Substitutions in a minibinder directed at Cas2

The target is the bacterial CRISPR-associated endoribonuclease Cas2. Its sequence is: MRKHFVVVSYDICNDRRRRKVMKIMEGFGERVQYSVFECRLTLAQVGRLQKRLRRWVNPQEDSVRFYFLTRRETGRILVLGVGEVTPERRYYVL

The starting design is a helical minibinder of 93 residues: GYSGLSDEEIKEKAAIFEKALTSVAEENIGKDSLDVSPEQMAVAKYFALIAAKNPKAYELAESIVGRLAKKYNNSNLKLLFGYLLAAADDKLQ

Here is the predicted structure of the unmutated complex.
């Protein structure tokens, strides 16, 4: 099934809820900044992520943004400083 | 399950799905969330059950959702369908 490149950025006002959101996000993608993750997910996986996040997101004061990027748009991400855009075929050193 | 549907049956159901999702997109122009009627939801959920088990239906659904999300500048359609796929997968497991 096709995977989408999704940037997830969150602004969670409460420290406990923010830690829970971060922990969930670690299961779905790579943390590239304090509250920004790059994820490569099928639409079904995006749905599971949404379901898990809903418990910890207060709709009155928190926000979570999902940016679906095409392959072309992903290739135009510029990184100044440390890090790189999360590659599709990640090389793992164990 | 739904893996036994013919290509023609899948295309027919995909057309019904596309019509429903088009209506959702049109009715929600300029909104940050989606208001989805029970009838629209039932149609979307039914096709999500098919797509969860049938790769051809999944590909059609993804194409439809992608085109409509782009046309109406509303990625909430992708979030909606993703959510319904996850729910369908849970029921079938």
């Amino acid at each position: 099934m096709r995977k989408h490149f999704v940037v997830v950025s969150y602004d969670i006002c409460n420290d406990r809820r923010r830690r829970k959101v971060m922990k969930i996000m670690e299961g779905f993608g790579e943390r590239v900044q304090y509250s920004v993750f790059e994820c490569r997910l099928t639409l079904a996986q995006v749905g599971r992520l949404q379901k898990r996040l809903r418990r910890w997101v207060n709709p009155q004061e928190d926000s979570v943004r999902f940016y679906f990027l095409t392959r072309r748009e992903t290739g135009r991400i510029l990184v100044l400083g440390v890090g790189e855009v999360t590659p599709e075929r990640r090389y793992y050193v164990l | 399950g739904y893996s036994g549907l013919s290509d023609e049956e899948i295309k027919e159901k995909a057309a019904i799905f596309e019509k429903a999702l088009t209506s959702v997109a049109e009715e929600n122009i300029g909104k940050d969330s989606l208001d989805v009627s029970p009838e629209q939801m039932a149609v979307a959920k039914y096709f999500a059950l098919i797509a969860a088990k049938n790769p051809k239906a999944y590909e059609l659904a993804e194409s439809i959702v992608g085109r409509l999300a782009k046309k109406y500048n509303n990625s909430n359609l992708k979030l909606l369908f993703g959510y319904l796929l996850a729910a369908a997968d849970d029921k079938l497991q």

The site on Cas2 centers on a helix that runs from the nonpolar L43, A44 and V46, past G47, to the polar Q50 and the basic R48, K51 and R54. Neighboring strands contribute H4, F66 and F68, and loops add M1, R2 and T42. The starting binder meets this surface with its third and fourth helices. All structures and binding effects described here are computed predictions, not measurements. Each mutant is built from and compared with the current lead, initially the starting design.

The A51->S/S75->A mutant is predicted to show weaker binding than the current lead. Binder A51, in helix 2, only grazes target M1, while S75, in helix 4, rests against target F68. The mutant cannot be placed reliably on Cas2, so the effect of adding one hydroxyl cannot be separated from that of removing the other.

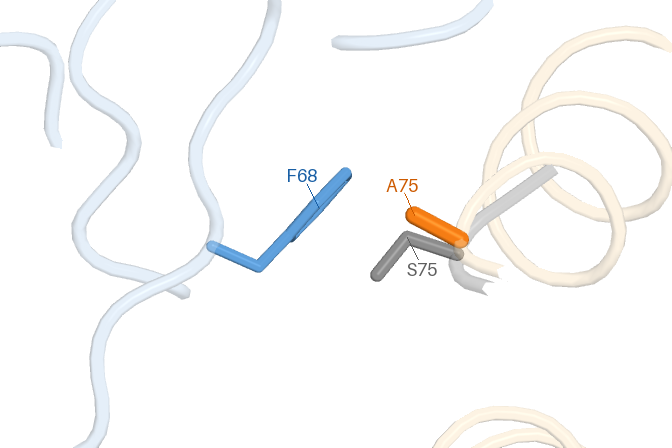
S75->A is overlaid on the earlier pose beside target F68, with the old side chain gray, the new one orange and the target in blue. In every panel, a dashed line is a polar contact in that particular model; the description keeps to bonds found in a majority of the models.

Due to A87->E, the modelled interaction is undermined. Binder A87, in helix 4, lies just within reach of target K51. A glutamate might be expected to pair with that lysine, but no dependable complex emerges, and the contacts do not explain the loss.

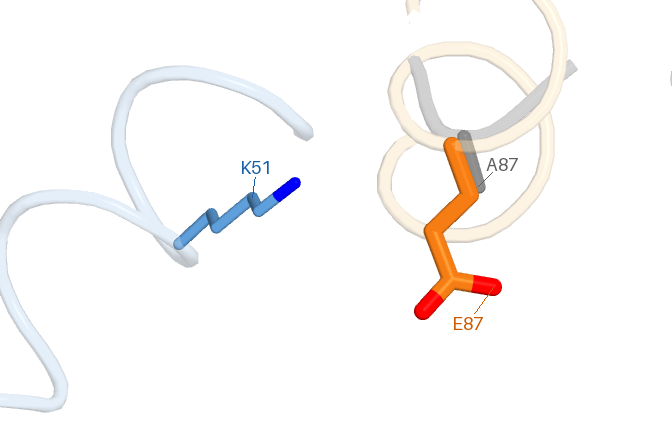
A87->E is shown with target K51.

The predicted effect of S63->E is that binding gets neither stronger nor weaker. Neither side chain at this helix 3 position keeps a contact with Cas2, which probably accounts for the tolerance. The adjacent binder residue E62 gains a contact with target L43, but the substitution is not retained.

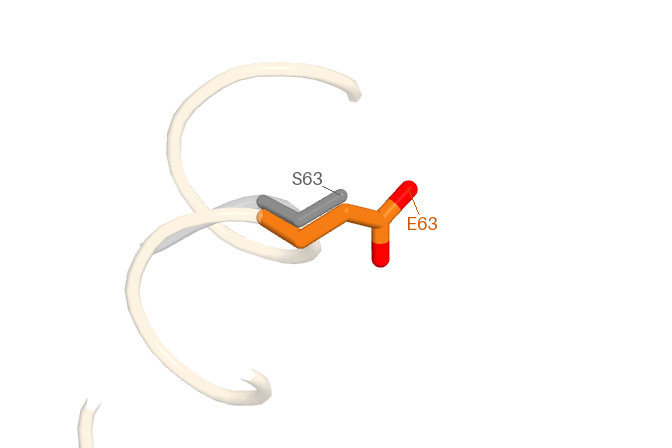
S63->E is shown with no target residue near enough to draw.

As far as predicted binding goes, E62->S/L79->T is detrimental. Binder E62, in helix 3, lies against target R2 and H4 and hydrogen bonds to the histidine. Binder L79, in helix 4, nestles against target Q50, F66 and F68. Both replacements are shorter and may fail to reach these partners, although the mutant's placement is uncertain and neither can be blamed alone.

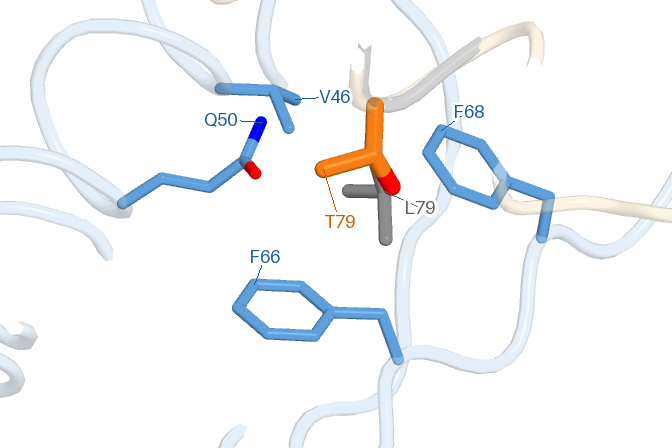
L79->T is overlaid on the earlier pose among target V46, Q50, F66 and F68.

The Y83->F mutant is expected to bind more weakly than the current lead. Binder Y83, in helix 4, leans on target K51. Phenylalanine keeps the ring and removes only the hydroxyl, which suggests that this group matters on the polar part of the target helix. No reliable bound structure is available to confirm the reason.

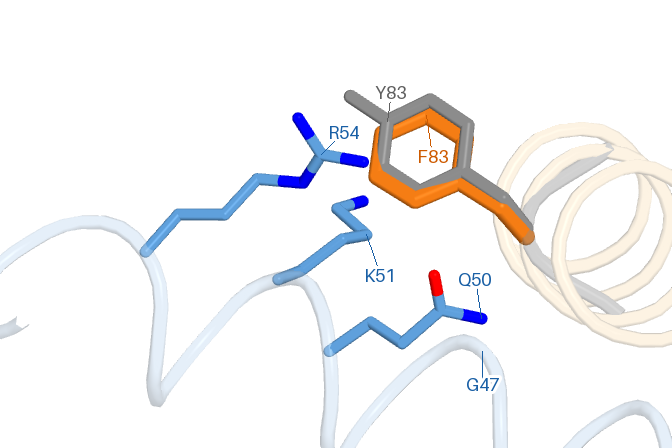
Y83->F is superimposed on the earlier pose near target G47, Q50, K51 and R54.

With G82->A, the computed strength of the interaction is essentially undisturbed. Binder G82, in helix 4, skims target L43, A44 and G47, whereas alanine makes firmer contact with L43 and V46. Meanwhile, binder E62 and Y83 lose their packing against target H4 and K51, respectively, and binder D89 loses its salt bridge to target R48. The gains and losses appear to cancel, and glycine stays.

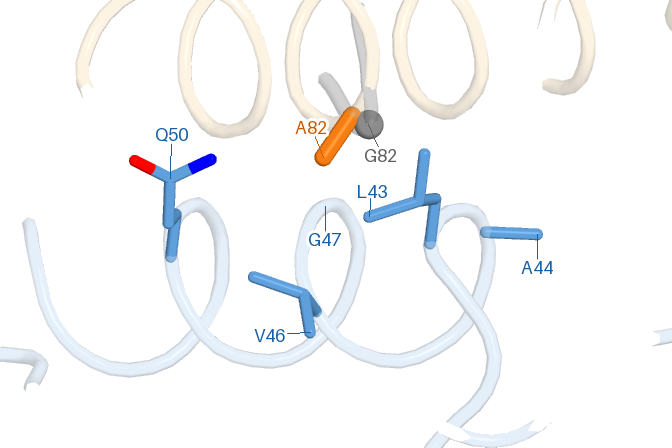
G82->A is shown with target L43, A44, V46, G47 and Q50.

The expected effect of L79->T/Y83->L is that binding gets weaker. Threonine puts a small polar group where leucine meets target F66 and F68, and binder position 83 gives up both ring and hydroxyl beside target K51. Either change could be costly, but the mutant has no well-defined binding mode from which to judge.

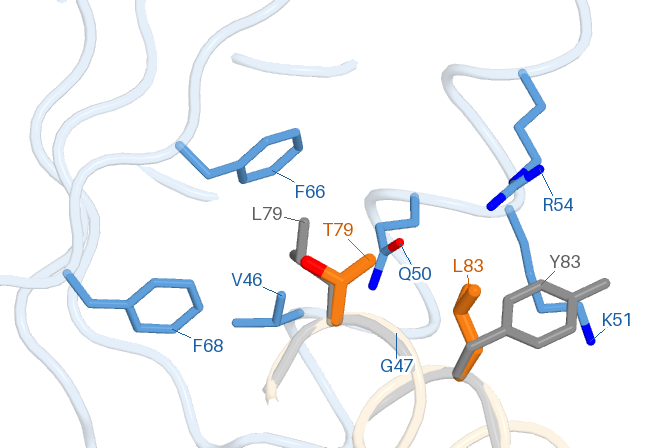
L79->T/Y83->L is overlaid on the earlier pose with target residues including Q50, K51, R54, F66 and F68.

For predicted binding to Cas2, K53->A/A87->E is highly beneficial, and this mutant becomes the current lead. Binder position 53, in helix 2, has no lasting target contact before or after, and E87 only brushes target K51, as alanine did. The changes lie elsewhere: binder E62 and K78 now meet target L43, and binder A86 meets target K51, while E62 stops packing against target H4. Since A87->E alone is unfavorable, K53->A evidently matters, by itself or in combination. Both substitutions make the binder more negative, which may suit this basic site, but the direct contacts do not explain so large a gain.

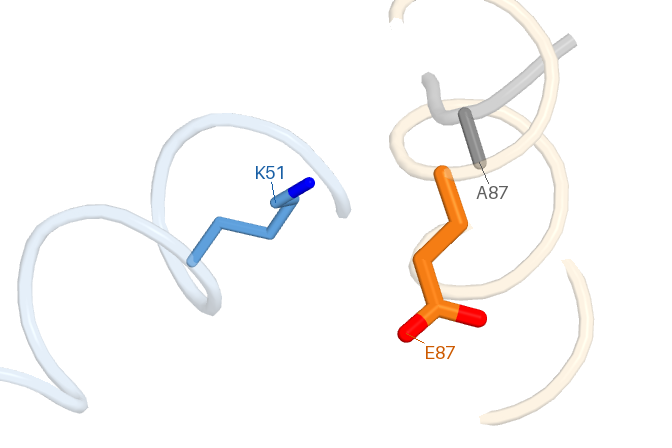
A87->E, from the K53->A/A87->E mutant, is shown with target K51.

The E62->Y/A86->Y mutant is predicted to bind far more weakly than the current lead. Binder A86, in helix 4, fits closely against target G47, R48 and K51, where a tyrosine ring probably lacks room. Replacing binder E62 also endangers its hydrogen bond to target H4. No credible complex is obtained, and the two effects remain unseparated.

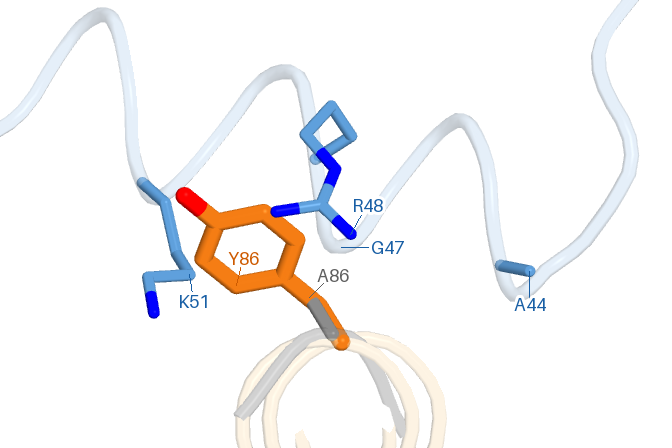
A86->Y is superimposed on the earlier pose against target A44, G47, R48 and K51.

Due to D89->E, the modelled interaction is reinforced, and the substitution is carried forward. This helix 4 position keeps its salt bridge to target R48, and binder A86 gains a backbone hydrogen bond to the same arginine. The extra methylene plausibly lets the charges pair in a more comfortable geometry.

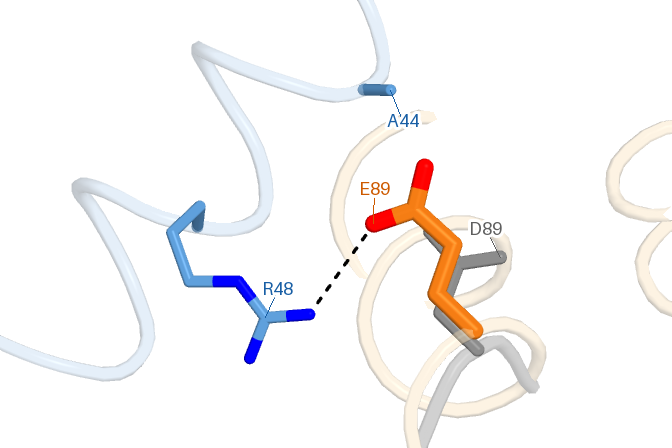
D89->E is shown with target A44 and R48.

The computed effect of A86->E is that binding gets much weaker. The alanine sits over target G47, between R48 and K51, and the glutamate mutant finds no convincing fit. Although its charge complements those basic residues, its size probably keeps the two helices from approaching closely.

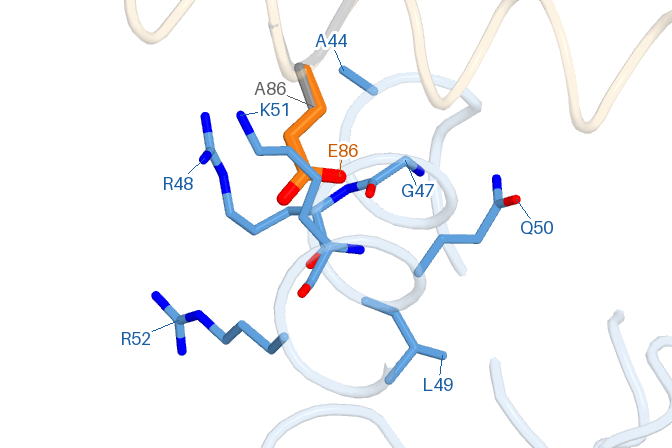
A86->E is overlaid on the earlier pose with target residues including A44, G47, R48 and K51.

As far as predicted affinity goes, E89->Y is severely detrimental. Tyrosine removes the charge that pairs with target R48, and the binder's position on Cas2 becomes uncertain. Both aspartate and glutamate form the salt bridge, so this position appears to need an acid.

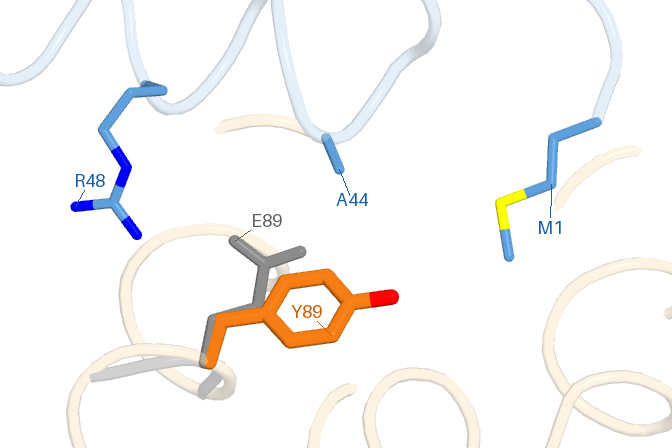
E89->Y is superimposed on the earlier pose near target M1, A44 and R48.

The E62->D/K78->I mutant is expected to show stronger binding than the current lead, and takes its place. Binder D62 keeps the hydrogen bond to target H4 and the contact with L43, and also lies against R2. In helix 4, binder I78 retains the lysine's contact with target F68 and exchanges L43 for H4. In addition, binder Y58 gains a hydrogen bond to the backbone of target L43 and a contact with A44, and binder F81 reaches target L43. A shorter acid and a nonpolar residue beside F68 may together let the binder settle more snugly, though neither is tested alone.

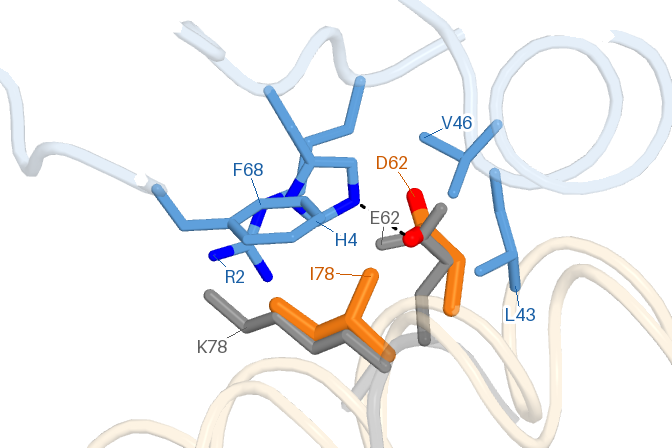
E62->D/K78->I is shown with target R2, H4, L43, V46 and F68.

Due to Y58->V/Y83->Q, the predicted interaction is greatly undermined. In helix 3, binder V58 still touches target M1 but loses the tyrosine's packing with A44 and its hydrogen bonds to the backbone of L43 and A44. Binder Y83 in the current lead lies along target Q50, K51 and R54 and hydrogen bonds to R54; glutamine preserves only that bond. Binder A86 also loses packing with target R48 and K51, as does binder E87 with K51. The tyrosines seem to combine surface coverage with hydrogen bonding in a way these replacements cannot.

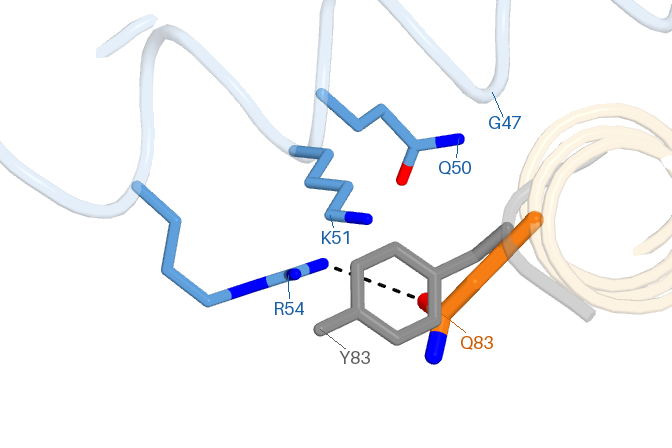
Y83->Q is shown with target G47, Q50, K51 and R54.

The expected effect of Y58->D/L79->V is that binding gets far weaker. Aspartate is probably too short to reach the backbone of target L43 and A44, and valine, though nonpolar, extends less far than leucine toward target F66 and F68. Without a trustworthy model of the complex, both explanations are tentative.

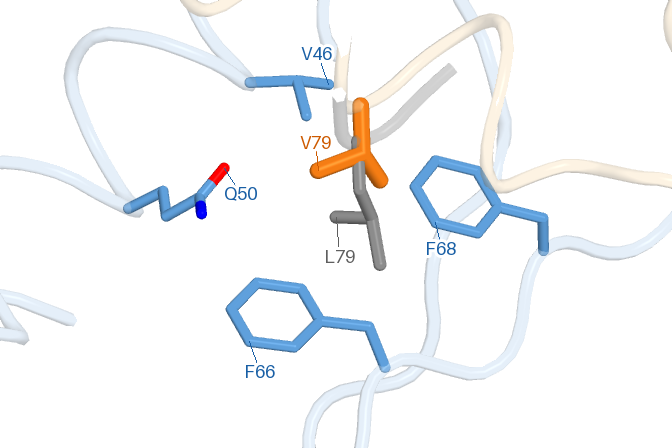
L79->V is shown with target V46, Q50, F66 and F68.

For modelled binding to the target, Y58->E/L79->Q is strongly detrimental. Binder E58 keeps only the contact with target M1. Binder Q79 retains the backbone hydrogen bond to target Q50 and touches F68, but no longer packs with Q50 or F66. Three further binder contacts disappear: Y83 with target Q50, A86 with target K51, and the D90 salt bridge to target R48. A new salt bridge from binder D62 to target R2 and a contact from binder I78 to target L43 evidently do not compensate.

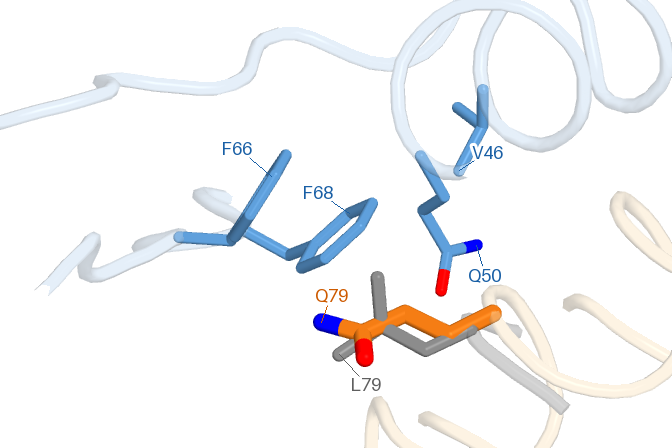
L79->Q, from the Y58->E/L79->Q mutant, is shown with target V46, Q50, F66 and F68.

The single L79->Q mutant is predicted to show weaker binding than the current lead. Glutamine maintains the contacts with target Q50 and F68 but loses F66, and binder Y83 parts from target Q50. A polar amide seems a poorer match than leucine for this aromatic patch. The decline is smaller than with Y58->E/L79->Q, implying that Y58->E adds a cost in that pair.

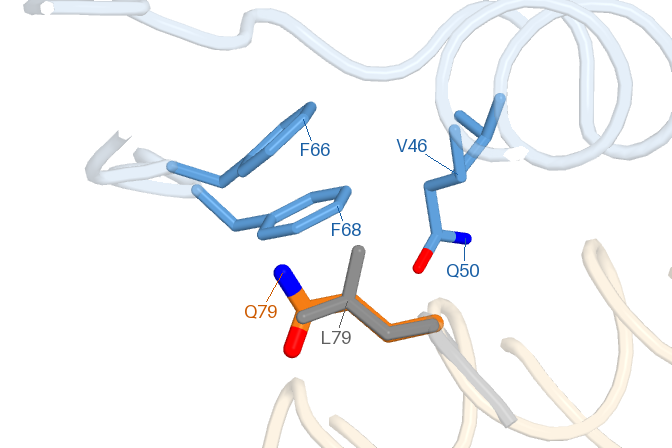
L79->Q alone is shown with target V46, Q50, F66 and F68.

Due to D62->E/D90->H, the computed interaction is badly undermined. Binder E62 touches target R2 but loses the L43 contact and the hydrogen bond to H4. Binder D90, in helix 4, forms salt bridges with target R48 and K51, whereas histidine holds no stable contact, and binder E87 also stops packing against K51. Because earlier leads accommodate E62, the lost charge at position 90 may be the larger factor, but this mutant does not isolate it.

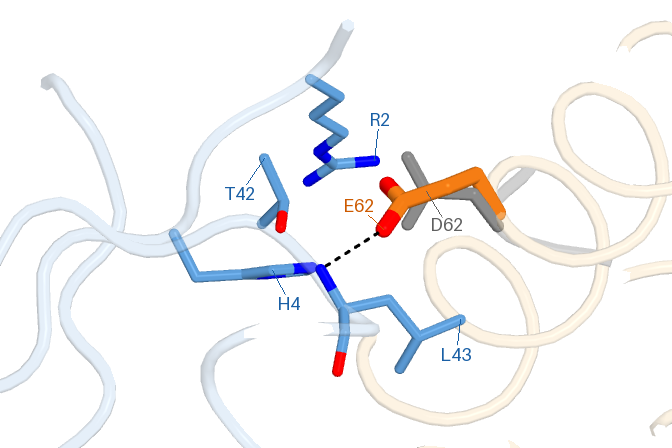
D62->E is shown with target R2, H4, T42 and L43.

The predicted effect of Y83->F/L85->E is that binding gets much weaker. Phenylalanine cannot make the tyrosine's hydrogen bond to target R54, and glutamate introduces a charge where binder L85, in helix 4, covers the nonpolar target residues L43 and A44. The bound arrangement is unresolved. Y83->F is already unfavorable in the starting design, and L85->E plausibly compounds the loss.

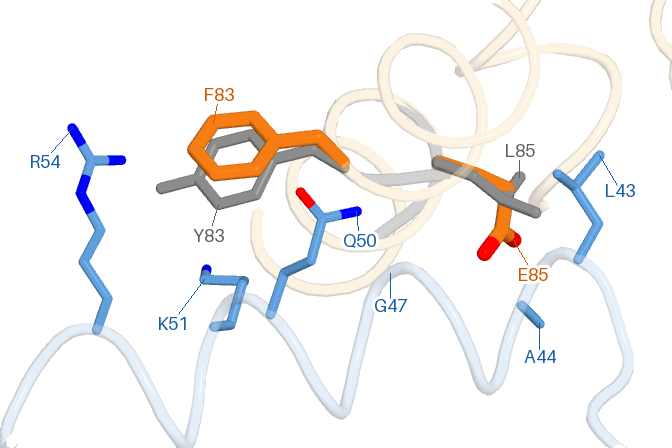
Y83->F/L85->E is overlaid on the earlier pose with target L43, A44, G47, Q50, K51 and R54.

The best design overall carries K53->A/E62->D/K78->I/A87->E/D89->E. It is predicted to bind far better than the starting design, and its interface is modelled with confidence. Its sequence is: GYSGLSDEEIKEKAAIFEKALTSVAEENIGKDSLDVSPEQMAVAKYFALIAAANPKAYELADSIVGRLAKKYNNSNLILLFGYLLAEAEDKLQ

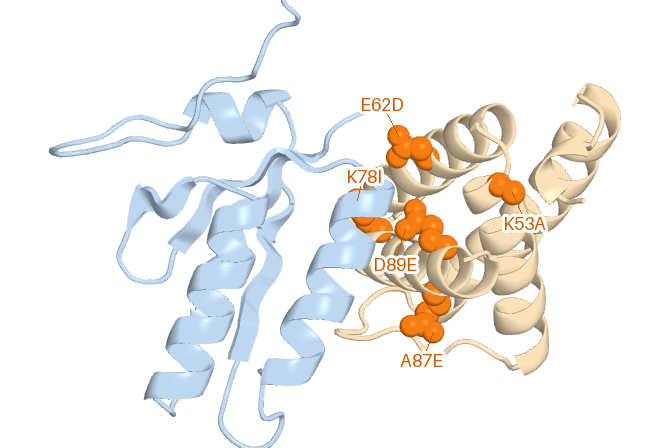
The whole final complex is shown with Cas2 in pale blue, the binder in pale orange and the side chains that differ from the start as orange spheres.

Against this site, the predictions favor a binder whose fourth helix is nonpolar in one stretch and acidic toward its end. Binder I78 and L79 cover the target's aromatic patch, with leucine at 79 reaching both F66 and F68, while binder F81 and L85 cover target L43. Binder E87, E89 and D90 form salt bridges with target R48 and K51. Glutamate is preferred to aspartate at 89, and E87 is favored only alongside A53, which lies outside the interface. Between these stretches, binder position 86 appears to need a small side chain opposite target G47.

The predictions also favor tyrosines at binder positions 58 and 83, which pack while hydrogen bonding to the target backbone and to target R54, respectively, and an acid at 62 that bonds to target H4, preferably aspartate together with I78. The changes to avoid in the binder are bulk at 86, shorter or polar residues at 79, replacement of either tyrosine, loss of the acid at 89 and, on less direct evidence, loss of the acid at 90 or a charge at 85.